The target is an exonuclease domain-containing protein from Bacillota, with the sequence: MNLIVFDTETTGLTYGDEILQLSIIDGNGKLLLDQLFKPTHKKSWFEAQEIHKISPEMVKNCPNISDYKKQIQKIVNQSELLVGYNINFDITFLENIGINFEGKKTIDIMKAFAPVYGEWSEYFGDYKWQKLTTCAAYFGYNYCPHLALEDVKATLYAYNKLKQLNKLDGYYETVNYTEDFWN

The starting design is a 73-residue minibinder, with the sequence: MTKEEKIEVARKLFARAKAEIIRYAEAAGLSKEEVERIVAKYLKNAADRFDHFYSELDLTHEELDFLFREQLQ

Predicted starting complex, target first:
């Protein structure tokens, strides 16, 4: 299976926020992209910086992510499966820069892991989502959190463990942008 | 900080996020309906990822979902 695992670090959580780092590995753990980006309009991001440690100084001479749009699209297009931990967050930010995911098969390891961990939420009527660090620890993976490359490696490890346990069935999705447009 | 104080900090963060999303979406020329859709999409994503950025507030996903829905009323 030709899969990729990806993760973003961003200036924040919202529509006006921008990608600061994109890390992508293949299903064998081979690095395909690990790139820092200078944002186009965000000048500071103190809350995010405290977590991922990416400062404005670190990215001041980095390329804009628009210079990588074609390369990123090619990597996405050549993959058969997109793997992530809370993948919709990362997909949303990449869509905002113009990456097309139409028809791509995805799997969210956070959602697949939740019933394996087994903590129920009465509020949601479903299993609670767990942090990646909790997921990694559950499978005995040594992990240096808050580094994007380490996050994708931990996610790939968890994907492989869940696959070995036959716990991925029912969690594959396909991105479909256009259905509501034609109705 | 008490739980109530942590919830109020998060409430202010969601309110700020909503205002910022509206500002950017309106500047991009989106219609009122498109702005409402963008607000809902990005605030839900923010609620789902909140603990990544603000883990020190130690809020549950249930508390964050409530705050997200509160902004959409």

The site includes a target loop running from Thr11 to Gly16, an acidic cluster formed by Asp7, Glu9 and Asp151, and an aromatic patch formed by Tyr123, Phe124 and Trp129. The binder's first helix lies along the loop, its second runs from the loop toward the acidic cluster, and its third meets the aromatic patch. Every structure and binding outcome described here comes from prediction, and none from measurement. Each variant is made from the current lead, initially the starting design, and compared with it.

His61Gln replaces a histidine in the binder's third helix that rests against target Phe124 and Trp129. The substitution is predicted to render the binder far less sticky toward the target. No reliable bound arrangement emerges, so the new contacts are unknown. The flat histidine ring may suit these aromatic neighbours better than a flexible amide does.

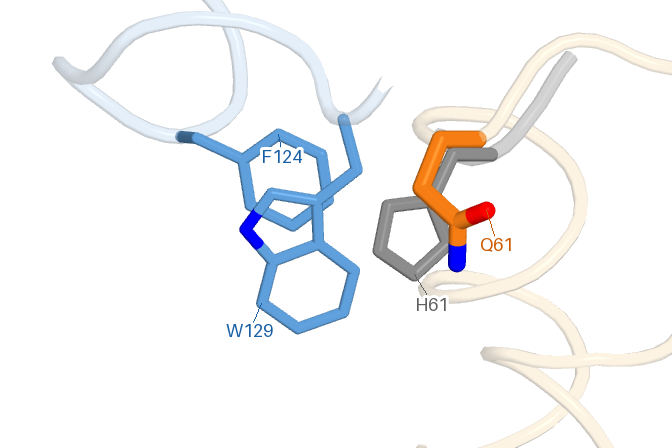
His61Gln is shown with target Phe124 and Trp129, with the old side chain in gray, the new one in orange and target residues in blue. Dashes in these pictures mark polar contacts in a single prediction; only those that persist from model to model count as bonds in the text.

Tyr42Ala removes a ring from the binder's second helix that contacts target Thr14, Tyr15 and Thr92. Its computed effect on binding, judged against the current lead, is a reduction. The complex cannot be modelled with confidence, but a methyl group is presumably too small to span these target residues.

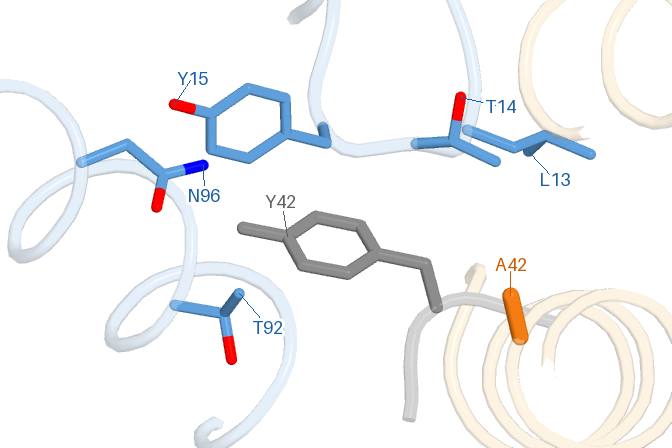
Tyr42Ala is shown with target Leu13, Thr14, Tyr15, Thr92 and Asn96.

Tyr42Met exchanges the same ring for a flexible hydrophobic chain. With this substitution, the binder's predicted hold on the target loosens sharply. The binder's placement is again uncertain. Since methionine also falls short, the position probably needs the shape of an aromatic ring as well as hydrophobic bulk.

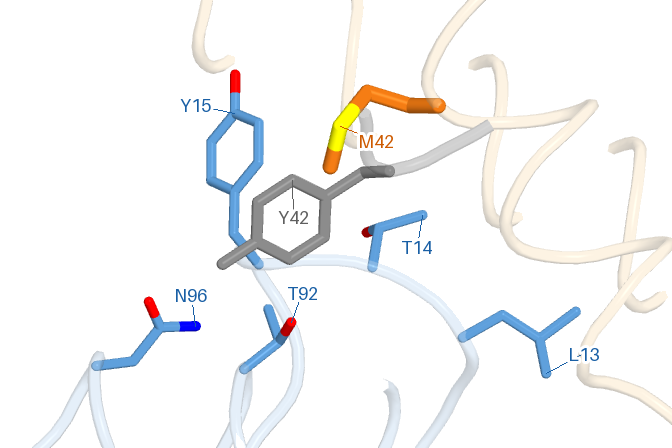
Tyr42Met is shown with target Leu13, Thr14, Tyr15, Thr92 and Asn96.

Ser55Pro alters the loop after the binder's second helix, where serine only grazes target Lys131. The predicted result is a gain in binding, and this variant becomes the current lead. Proline settles against target Ile51, while the links from binder Arg16, Arg49 and His52 to target Glu47, Asp90 and Glu9, respectively, are lost. The hydrophobic contact and a stiffer loop plausibly outweigh those polar losses.

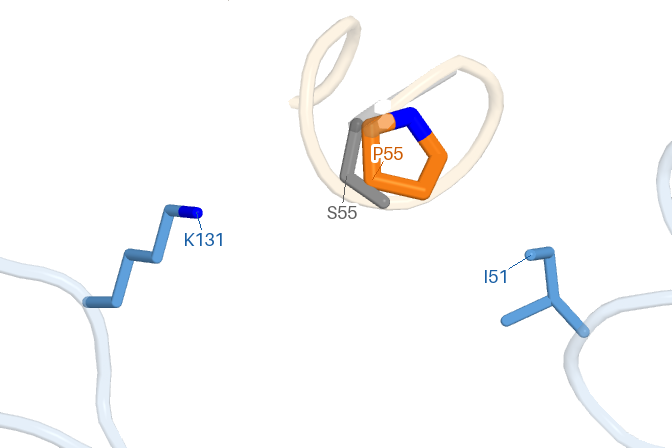
Ser55Pro is shown with target Ile51 and Lys131.

Phe53Leu changes the end of the binder's second helix, where the ring lies against target Gly12, Leu13 and Ala48. The prediction flags a loss of affinity. Leucine still meets target Leu13 and Ala48 and adds Glu47, but no longer reaches Gly12. A branched chain may cover the backbone at this glycine less well than a flat ring.

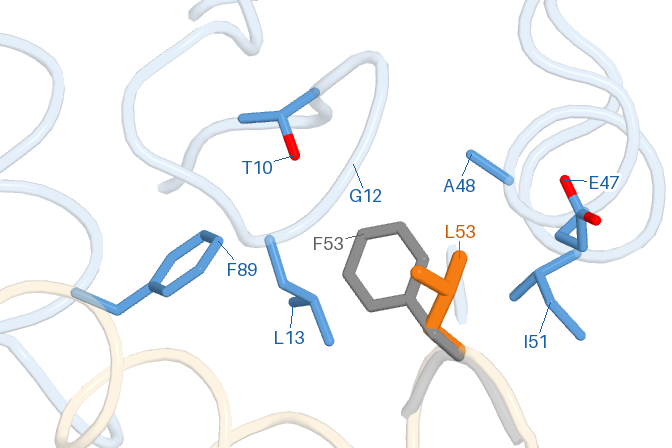
Phe53Leu is shown with target Thr10, Gly12, Leu13, Glu47, Ala48, Ile51 and Phe89.

Lys44Met and Ala46Leu are made together in the binder's second helix, where the lysine brushes target Trp129 and the alanine sits against target Leu13. After both substitutions, the binder is expected to show a large loss in affinity relative to the current lead. No dependable structure results. Leucine may crowd a space sized for alanine, although the two effects cannot be separated.

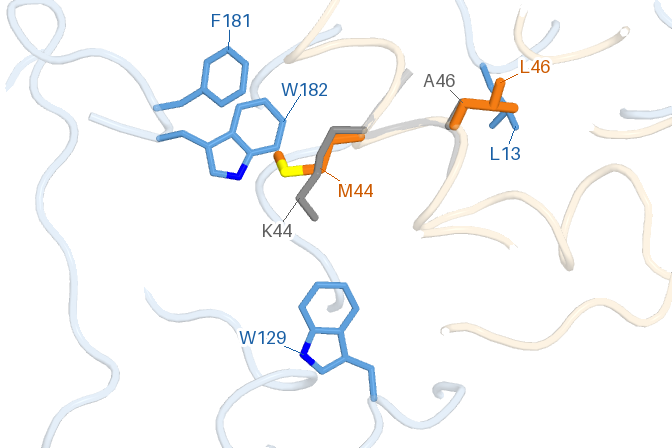
Ala46Leu and Lys44Met are shown with target Leu13, Trp129, Phe181 and Trp182.

Ala25Leu enlarges a residue in the binder's first helix that makes marginal contact with target Tyr15. In the model, it renders the binder less sticky toward the target. Leucine does pack against that tyrosine, and binder Arg49 regains its salt bridge to target Asp90. However, binder Glu20 loses its hydrogen bond to target Thr14 and its salt bridge to target Lys42, along with an unfavorable approach to target Asp17. The added bulk may displace the first helix.

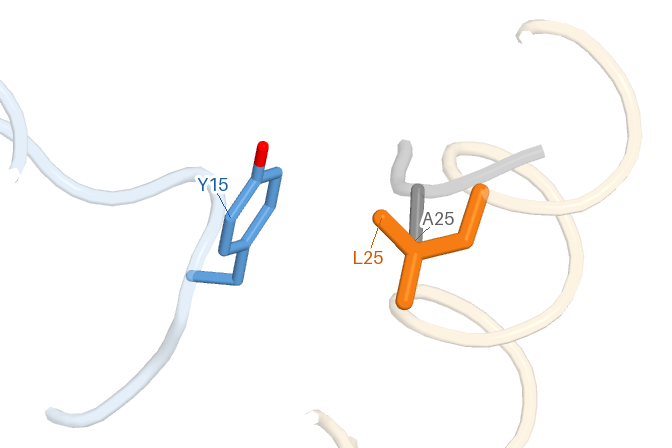
Ala25Leu is shown with target Tyr15.

Tyr42Trp and His52Arg are combined in the binder's second helix. The tyrosine contacts target Thr14, Tyr15 and Thr92, and the histidine now rests on target Ile51 and His146. Their predicted effect on binding is an improvement, and both join Pro55 in the current lead. Tryptophan keeps the tyrosine's contacts and extends to target Phe93 and Asn96, while arginine forms salt bridges with target Asp7, Glu9 and Asp151. Binder Arg49 shifts its hydrogen bonding from the backbone of target Thr8 to that of Tyr85 and Asn86, and binder Asp51 loses its salt bridge to target Lys131. The broader ring and the complementary charge could each help, but neither is tested alone.

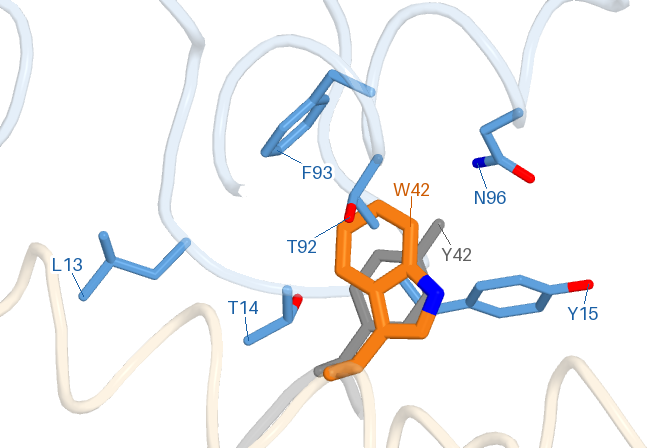
Tyr42Trp is shown with target Leu13, Thr14, Tyr15, Thr92, Phe93 and Asn96.

Arg49Asn is paired with His61Gln. Besides those backbone bonds, binder Arg49 forms salt bridges with target Asp7 and Asp90 and lies against Leu13 and Phe89, while binder His61 contacts target Phe124 and Trp129. With this pair, the modelled hold on the target loosens. Asparagine hydrogen-bonds to target Asn86 and touches Phe89, glutamine retains only target Phe124, and binder Arg52 loses its bridge to target Asp151. Reduced charge pairing is a plausible cause, but His61Gln is already unfavorable alone in the starting design, so the share due to Arg49Asn is unclear.

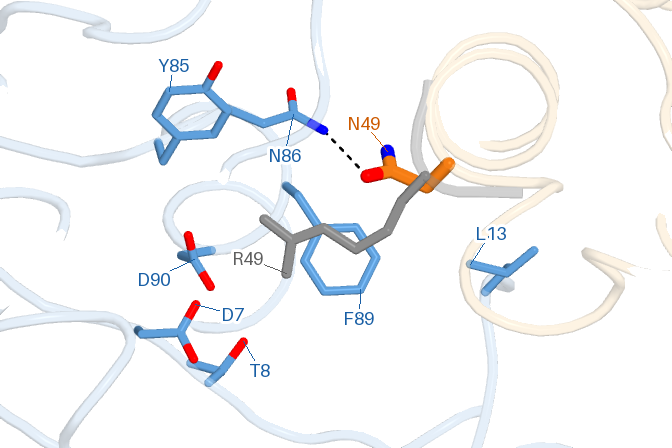
Arg49Asn is shown with target Asp7, Thr8, Leu13, Tyr85, Asn86, Phe89 and Asp90.

Asp65Glu lengthens a side chain in the binder's third helix that hydrogen-bonds to target Tyr123 and lies against both Tyr123 and Phe124. The computed binding outcome is a loss. Glutamate touches only target Phe124, and binder Glu62 loses its salt bridge to target Lys128, although binder Ala25 and Tyr54 gain contacts elsewhere. Because the charge is unchanged, the extra length probably spoils the fit to target Tyr123.

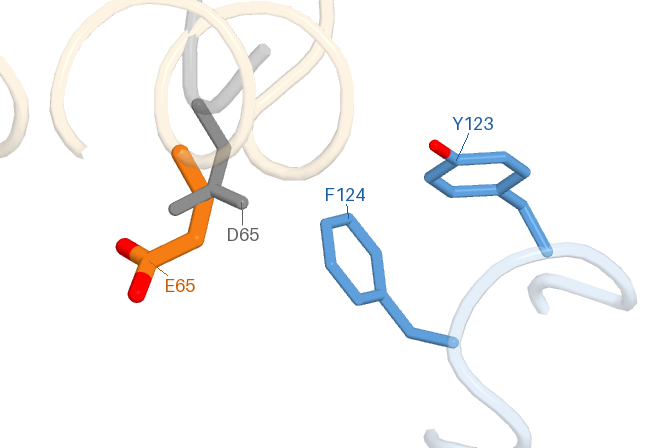
Asp65Glu is shown with target Tyr123 and Phe124.

Phe53His puts a smaller, polar ring in place of the binder phenylalanine that covers target Gly12, Leu13 and Ala48. It is flagged for a predicted drop in affinity. Histidine touches the same residues, so the contacts alone do not explain the result. This largely nonpolar surface may prefer the more hydrophobic ring.

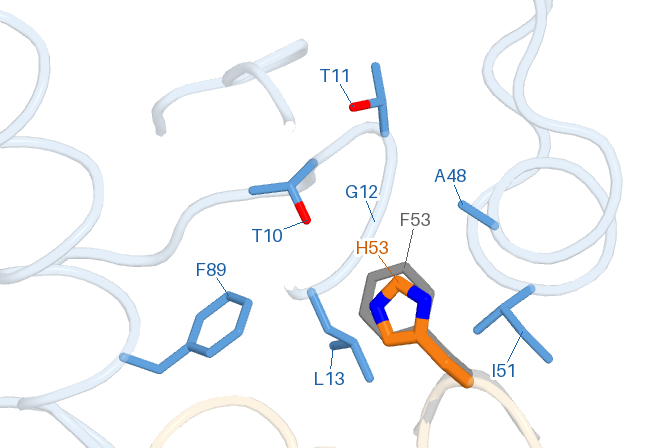
Phe53His is shown with target Thr10, Thr11, Gly12, Leu13, Ala48, Ile51 and Phe89.

Asp65Met replaces the binder aspartate beside target Tyr123 and Phe124 with a longer, uncharged chain. After this substitution, the binder is expected to have lower affinity than the current lead. Methionine keeps target Phe124 but loses Tyr123, and binder His61 parts from target Phe124. As with glutamate, the likely cost is the loss of a short side chain positioned to accept a hydrogen bond.

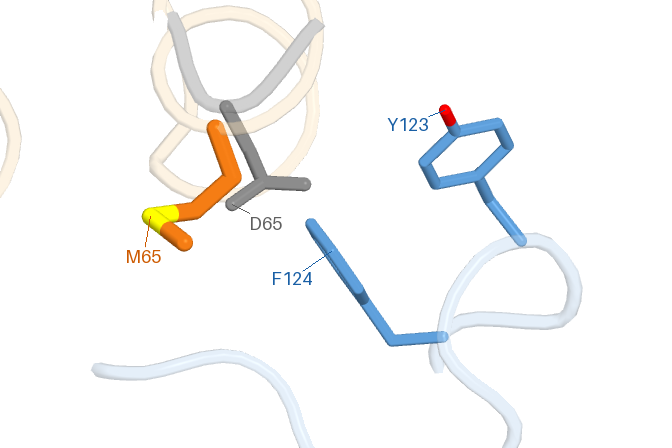
Asp65Met is shown with target Tyr123 and Phe124.

Phe53Lys introduces a positive charge where the binder's ring meets target Gly12, Leu13 and Ala48. It is predicted to make the binder much less sticky toward the target. The bound geometry is too uncertain to assign contacts. Losing the ring and placing a charge against a nonpolar surface are both likely to be costly.

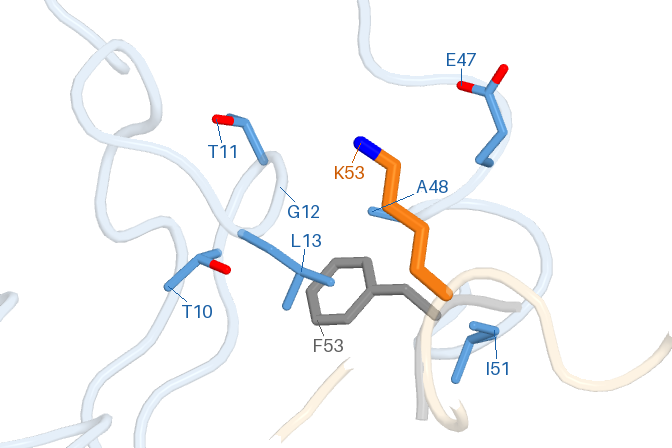
Phe53Lys is shown with target Thr10, Thr11, Gly12, Leu13, Glu47, Ala48 and Ile51.

Tyr24Asp places a short acidic residue in the binder's first helix, where tyrosine contacts target Tyr15 and Gly16. Its computed effect on binding is a large improvement, and it is carried into the current lead. Aspartate keeps both contacts. Binder Arg16 regains its salt bridge to target Glu47, binder Tyr54 hydrogen-bonds to the same glutamate, and binder Ala25 closes on target Tyr15. Binder Glu20 gives up its hydrogen bond to target Thr14 but also escapes the like charge of target Asp17. The smaller side chain may let the helix seat more favorably.

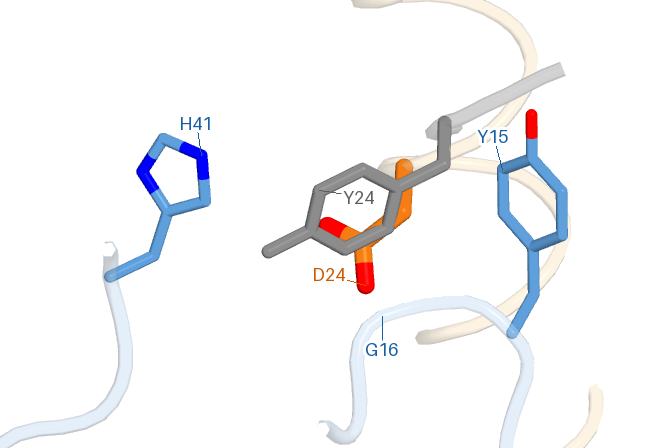
Tyr24Asp is shown with target Tyr15, Gly16 and His41.

Arg37Lys conserves the charge at a position in the binder's second helix that has no persistent contact with the target. The predicted hold on the target is essentially unchanged, and the current lead is retained. Lysine likewise makes no lasting contact, which probably accounts for the neutral result.

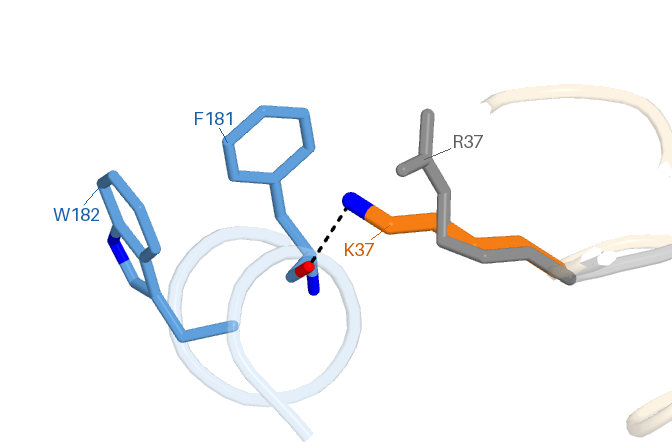
Arg37Lys is shown with target Phe181 and Trp182.

Arg52Tyr removes the binder charge that pairs with target Asp7, Glu9 and Asp151. The prediction for binding is no appreciable change, so arginine stays. Tyrosine hydrogen-bonds to target Glu9 and rests against target Ile51 and His146. Binder Tyr54 gains contact with target Leu13, while binder Arg16, Asp24 and Ala25 lose contact with target Glu47, Gly16 and Tyr15, respectively. Ring packing and hydrogen bonding appear able to compensate for the salt bridges.

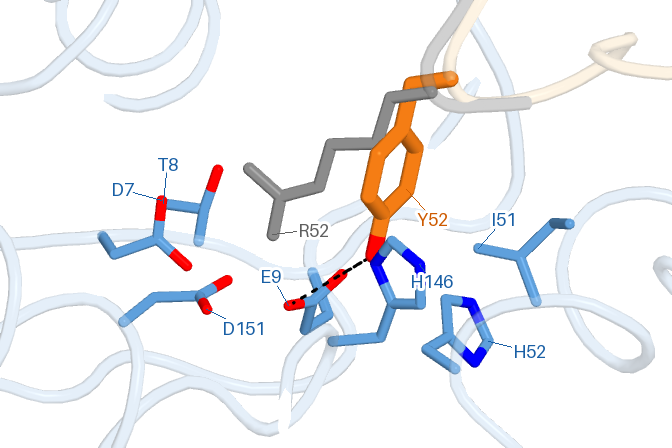
Arg52Tyr is shown with target Asp7, Thr8, Glu9, Ile51, His52, His146 and Asp151.

The best design overall carries Tyr24Asp, Tyr42Trp, His52Arg and Ser55Pro. It has a confidently modelled interface and is predicted to bind far better than the starting design. Its sequence is: MTKEEKIEVARKLFARAKAEIIRDAEAAGLSKEEVERIVAKWLKNAADRFDRFYPELDLTHEELDFLFREQLQ

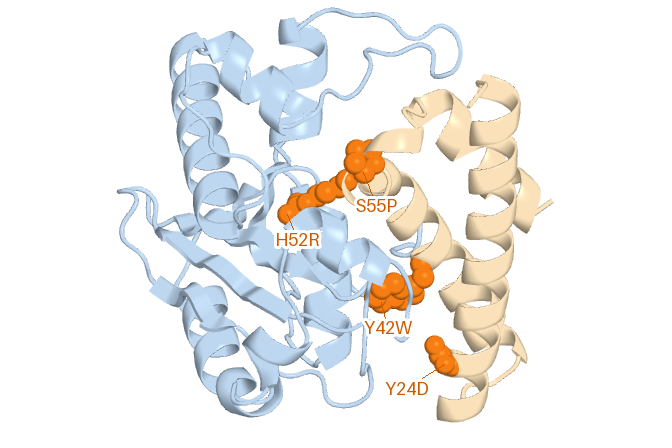
The whole final complex is shown with the target in pale blue, the binder in pale orange and the side chains that differ from the start as orange spheres.

The predictions favor a binder that covers the target's Gly12 to Tyr15 segment with aromatic side chains: phenylalanine at binder position 53, and a ring at 42, where tryptophan is favored in combination with Arg52. They prefer compact residues beside target Tyr15, namely aspartate at binder position 24 and alanine at 25, and a proline at 55 against target Ile51. Binder Arg49 and Arg52 complement the target's acidic residues, although tyrosine serves about as well at 52. At the target's aromatic patch, the predictions favor histidine at binder position 61 and a short, hydrogen-bonding aspartate at 65. They disfavor removing the ring at 42 or 61, placing an aliphatic, polar or charged residue at 53, and lengthening the side chain at 25 or 65. Enlarging binder Ala46 and shortening binder Arg49 also look unfavorable, though that evidence comes only from paired substitutions.